# Nanobody substitutions against a Treponema Hpt domain-containing protein

The starting nanobody covers a largely helical surface of an Hpt domain-containing protein from Treponema sp., where leucine and valine side chains lie among charged and polar ones. All structures and binding effects here are computed predictions, and none is an experimental result.

Target sequence: MSYYKKAEWIRPSFNSKFTGNENMETFNRTLALEMVGDEAELLQELERSFVYDKIFDIKTLENLEATDKLEAAAYVHSFKGAARQIAAEKAAFSGQKLEDVLRGKAQGDLKELNSEFSSMLSEAIEIIRKDIE

Starting nanobody: EVQLVESGGGLVQPGGSLTLSCAASGFTFSDYIMAWYRQAPGKKRELVAAITGDGIPIYMDSVKGRFTISRDNAKNSVYLQMNSLRAEDTAVYYCARLGGPYGGGTSWGQGTLVTVSS

Numbering runs sequentially along each chain, without an antibody scheme. Initially, binder L47, A50, I58 and L98 cover the target's hydrophobic V36, L42 and L46. Binder Y37 hydrogen-bonds to target E39, binder T52 and G53 do so to target Q85, and binder D31 forms a salt bridge with target R84.

## 1. D54N/T106H

This pair, in CDR2 and CDR3 respectively, is expected to hurt binding. Binder position 54 loses its charge and trades a glancing contact with target Q85 for equally faint ones with K54, S78 and A82. Binder H106 rests against target G37, which threonine only brushed. These contacts do not explain the decline.

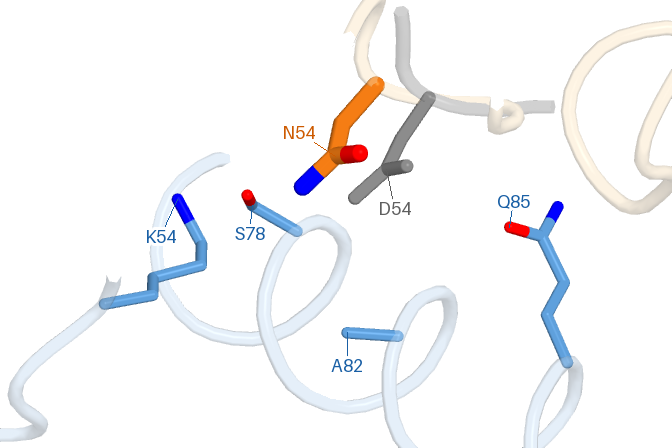
D54N near target K54, S78, A82 and Q85, with the old side chain gray, the new one orange and target residues blue. Only one of the repeated predictions is pictured each time, with dashes for its possible hydrogen bonds; the text counts only contacts that most of the models share.

## 2. A50Q/T52Q

Two glutamines in CDR2 are expected to hurt badly. Binder A50 originally sits against target L42, and binder T52 hydrogen-bonds to target Q85. The mutant cannot be placed reliably, perhaps because one or both longer side chains lack room.

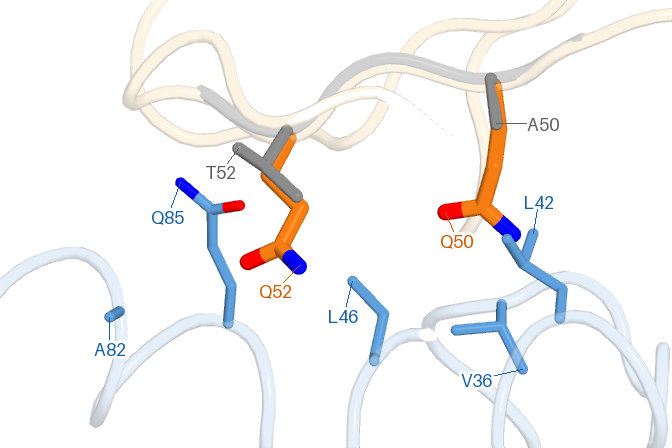
A50Q/T52Q laid onto the earlier design's pose, near target L42, L46 and Q85.

## 3. I56V/L98Y

Predicted binding is essentially unchanged, so the starting design stays. In CDR2, V56 grazes target S49 as isoleucine did. In CDR3, the larger Y98 keeps target V36 and also reaches M35 and L42, but binder T52 loses its packing against target Q85. Gain and loss may cancel.

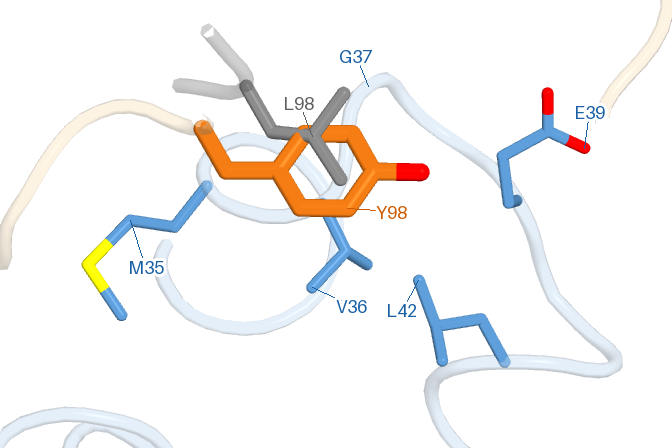
L98Y beside target M35, V36 and L42.

## 4. D54H/G99F

This CDR2 and CDR3 mutant is expected to hurt severely. Both original residues make only light contact, binder D54 with target Q85 and binder G99 with target E34, M35 and G37. No dependable pose emerges afterward. A phenyl ring may not fit where glycine lay, though the histidine could also contribute.

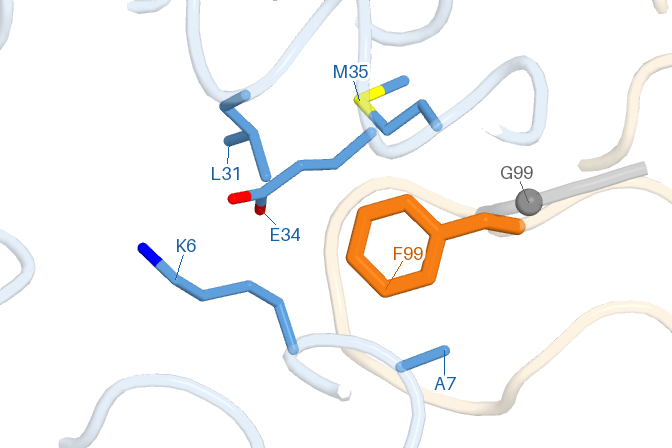
G99F with target L31, E34 and M35.

## 5. G99P/G104Y

Replacing these two CDR3 glycines is expected to help, and the mutant becomes the best design so far. The nanobody shifts, and its P99 settles against target M35 and G37, which glycine only skimmed. Binder position 104 loses a faint contact with target E34 and finds no stable partner. Proline may supply compact packing and stiffen the loop, but its effect is not isolated.

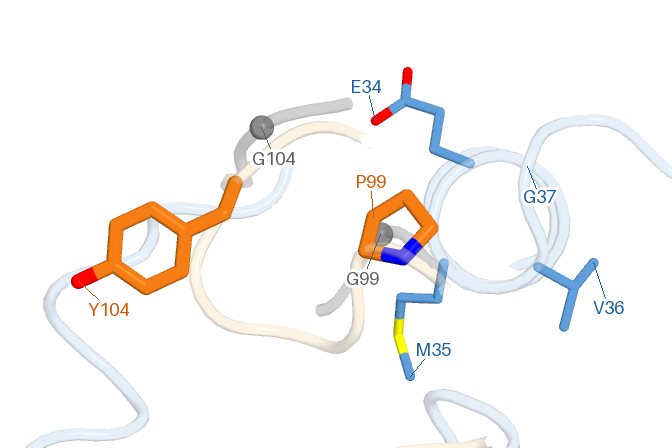
G99P/G104Y with target E34, M35, V36 and G37.

## 6. G103Y/G105S

Added to G99P/G104Y, these CDR3 substitutions are expected to help, and both carry forward. Neither glycine had a lasting target contact. In a shifted pose, binder Y103 lies against target I10 and makes a backbone hydrogen bond to R11, while binder S105 touches target A7 and bonds to its backbone.

Binder G100 and Y102 also gain backbone hydrogen bonds to target R11, and binder P101 meets target F14. The benefit plausibly comes from CDR3 as a whole lining up along the target's N-terminal loop.

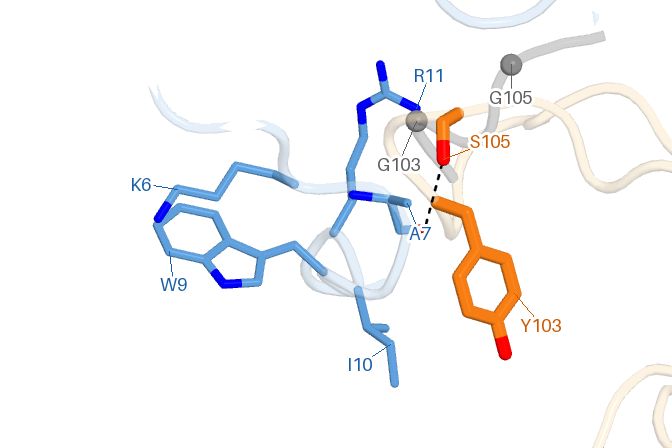
G103Y/G105S alongside target A7, W9, I10 and R11.

## 7. G100S/S105E

These CDR3 changes are expected to hurt greatly. Binder G100 makes backbone hydrogen bonds with target R11 and M35, whereas serine merely brushes M35. Binder E105 loses serine's hold on target A7, and binder Y103 lets go of target I10 and R11. New packing of binder P101 and Y102 against target R84 apparently cannot replace the lost bonds.

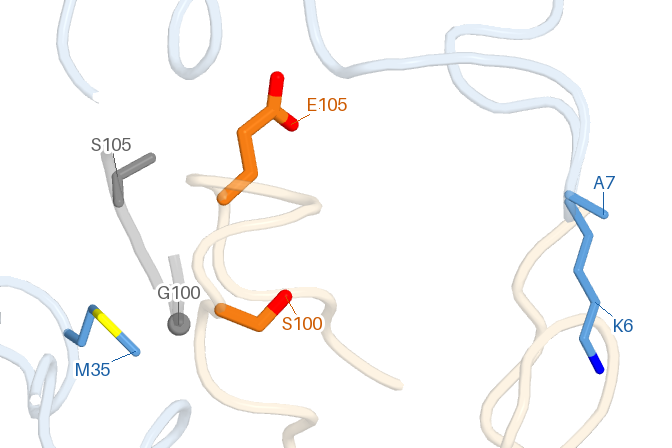
G100S/S105E with target K6, A7 and M35.

## 8. Y103D/Y104L

Removing these two CDR3 tyrosines is expected to hurt. In the best design so far, Y104 now pairs backbones with target W9 and lies across W9, I10 and R11. In the mutant's altered pose, leucine meets target F14 instead, binder D103 gives up target I10 and R11, and binder G100 loses both hydrogen bonds. The broad rings probably help keep the two loops aligned.

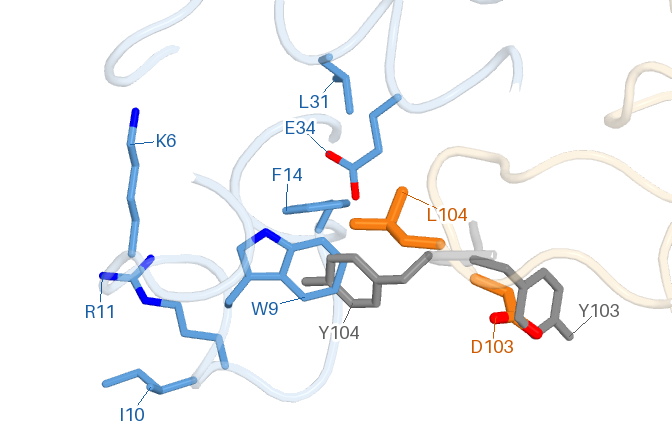
Y103D/Y104L with target W9, I10, R11 and F14.

## 9. I56L/Y102R

Together, these substitutions are expected to help, and they join the best design so far. In CDR2, L56 still only grazes target S49. In CDR3, R102 keeps the backbone pairing with target R11, exchanging tyrosine's S13 contact and R84 hydrogen bond for packing against I10 and F14. Binder P101 gains a backbone hydrogen bond to target R11 and contact with R84. Arginine's long aliphatic stem may suit the hydrophobic I10 and F14, although neither substitution is tested alone.

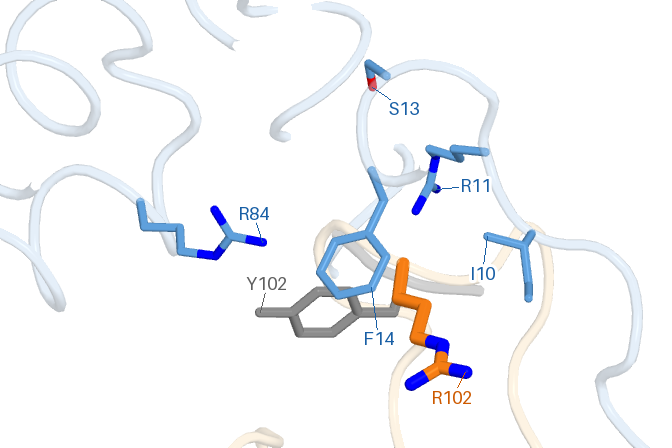
Y102R among target I10, R11, S13, F14 and R84.

## 10. G100V/Y104N

Binding is expected to be hurt sharply by this CDR3 pair. The pose moves, and binder V100 touches target P12 in place of glycine's bonds to R11 and M35. Binder N104 retains none of tyrosine's grip on target W9 through R11, and binder P101 and R102 also shed contacts. Either a branched side chain at 100 or the missing ring could unseat the loop.

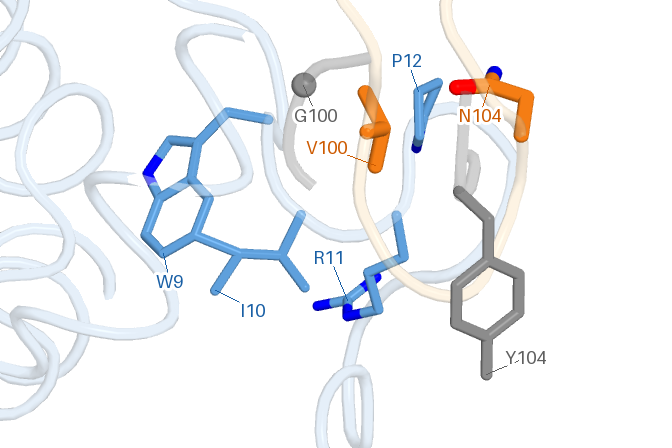
G100V/Y104N near target W9, I10, R11 and P12, with the old binder laid onto the new pose.

## 11. L98W/P99H

Enlarging these adjacent CDR3 residues is expected to hurt heavily. Binder L98 and P99 normally cover target M35, V36 and G37, and the mutant has no trustworthy pose. Crowding is a reasonable guess, perhaps chiefly at 99, since tyrosine was tolerated at 98 in an earlier background.

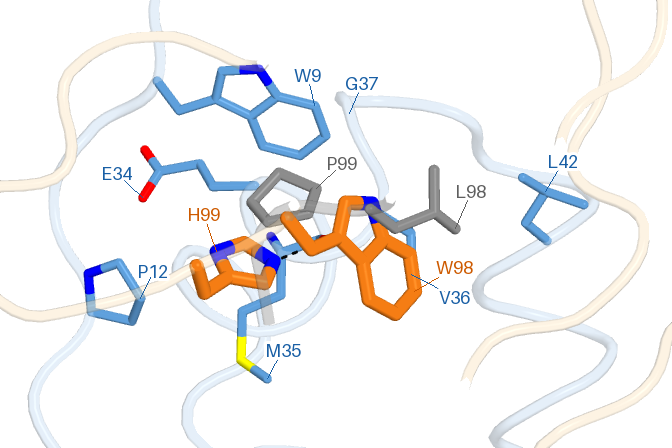
L98W/P99H with target M35, V36, G37 and L42.

## 12. G100D/R102N

This CDR3 mutant is expected to hurt by a wide margin. As the nanobody repositions, its D100 forms a salt bridge with target R84 instead of bonding to R11 and M35. Binder N102 leaves target I10, R11 and F14 for a backbone hydrogen bond to N15. Even framework Y37 loses its bond to target E39. One new charge pair seems a poor exchange for this network.

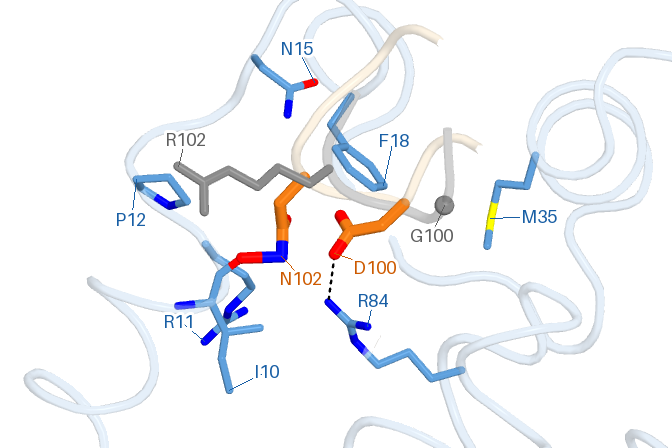
G100D/R102N with target I10, R11, N15, M35 and R84.

## 13. R97M/Y103W

The two CDR3 substitutions are expected to hurt. Binder M97 loses arginine's slight contact with target A7. Binder W103 preserves the backbone bond to target R11 but leans on A7 rather than I10. Binder P99, G100 and P101 lose contacts with target M35, R11 and R84 respectively, suggesting a disturbance that spreads along the loop.

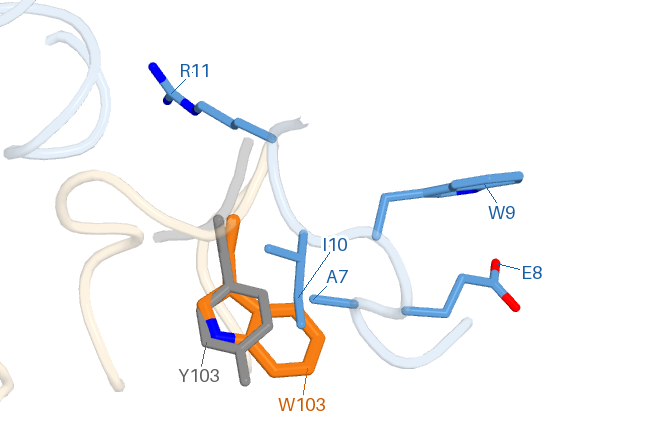
Y103W beside target A7, I10 and R11.

## 14. I33Y/L56R

Changing CDR1 and CDR2 this way is expected to hurt severely. Binder I33 lightly touches target V36, L46 and Q85, and binder L56 just reaches target S49. The mutant's placement is uncertain. Tyrosine may overfill the space at 33, but the new charge at 56 cannot be ruled out.

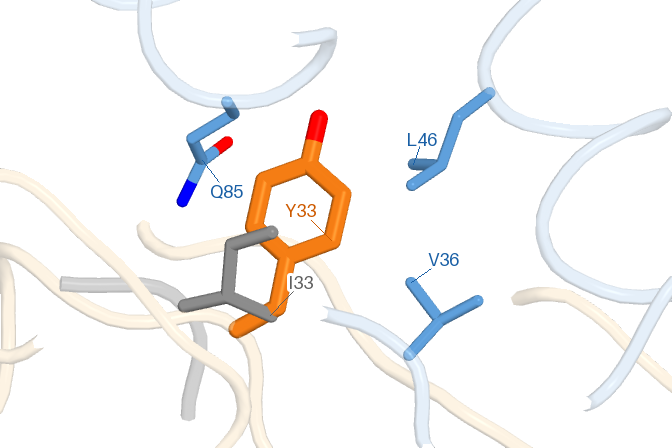
I33Y near target V36, L46 and Q85.

## 15. G100L/P101Y

These bulkier CDR3 residues are expected to hurt greatly. Both lie against target R84 in a changed pose, without the contacts that glycine and proline made to target R11 and M35. Binder I33 gains packing against target Q85, and binder D54 a salt bridge with target K54, but packing on target I10, G37 and E39 is reduced. The larger side chains probably push CDR3 out of register.

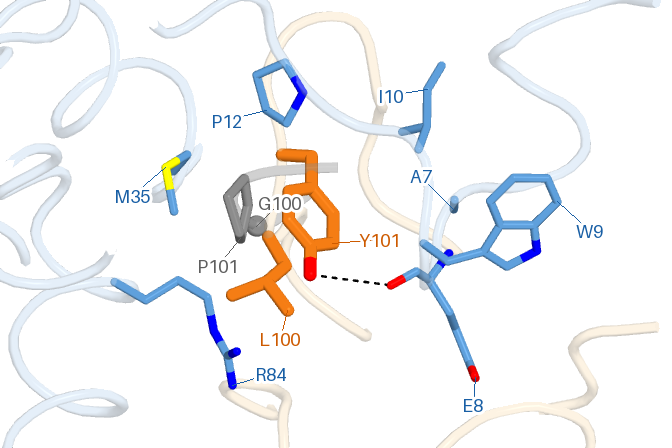
G100L/P101Y with target I10, P12, M35 and R84.

## The final design

The best design overall is mutant 9, carrying I56L/G99P/Y102R/G103Y/G104Y/G105S. It is predicted to bind far better than the starting nanobody, with a confidently modelled interface.

Final sequence: EVQLVESGGGLVQPGGSLTLSCAASGFTFSDYIMAWYRQAPGKKRELVAAITGDGLPIYMDSVKGRFTISRDNAKNSVYLQMNSLRAEDTAVYYCARLPGPRYYSTSWGQGTLVTVSS

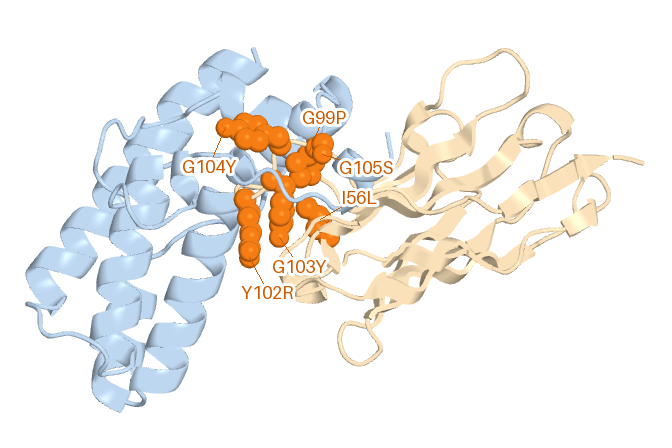
The final complex, with the target pale blue, the binder pale orange and side chains that differ from the start as orange spheres.

## What this target wants from a binder

The predictions favor a CDR3 that hydrogen-bonds through its backbone to target W9, R11 and M35 while covering nearby hydrophobic side chains. The preferred binder residues are a hydrophobic L98, compact prolines at 99 and 101, glycine at 100, a long-stemmed R102 against target I10 and F14, and tyrosines at 103 and 104 along target W9 through R11.

Elsewhere, binder Y37 supplies a hydrogen bond to target E39, while nonpolar binder L47, A50, I58 and M60 cover the target helix at E41, L42, E45 and L46. Binder position 56 appears to accept several aliphatic residues.

The predictions argue most consistently against replacing binder G100: serine, valine, aspartate and leucine all accompany lost backbone bonds and large setbacks, although each comes with a second substitution. With the same caveat, they disfavor aromatic rings at binder 33 and 99, longer side chains at 50 and 52, and contacts with target R84 gained at the expense of R11 and M35.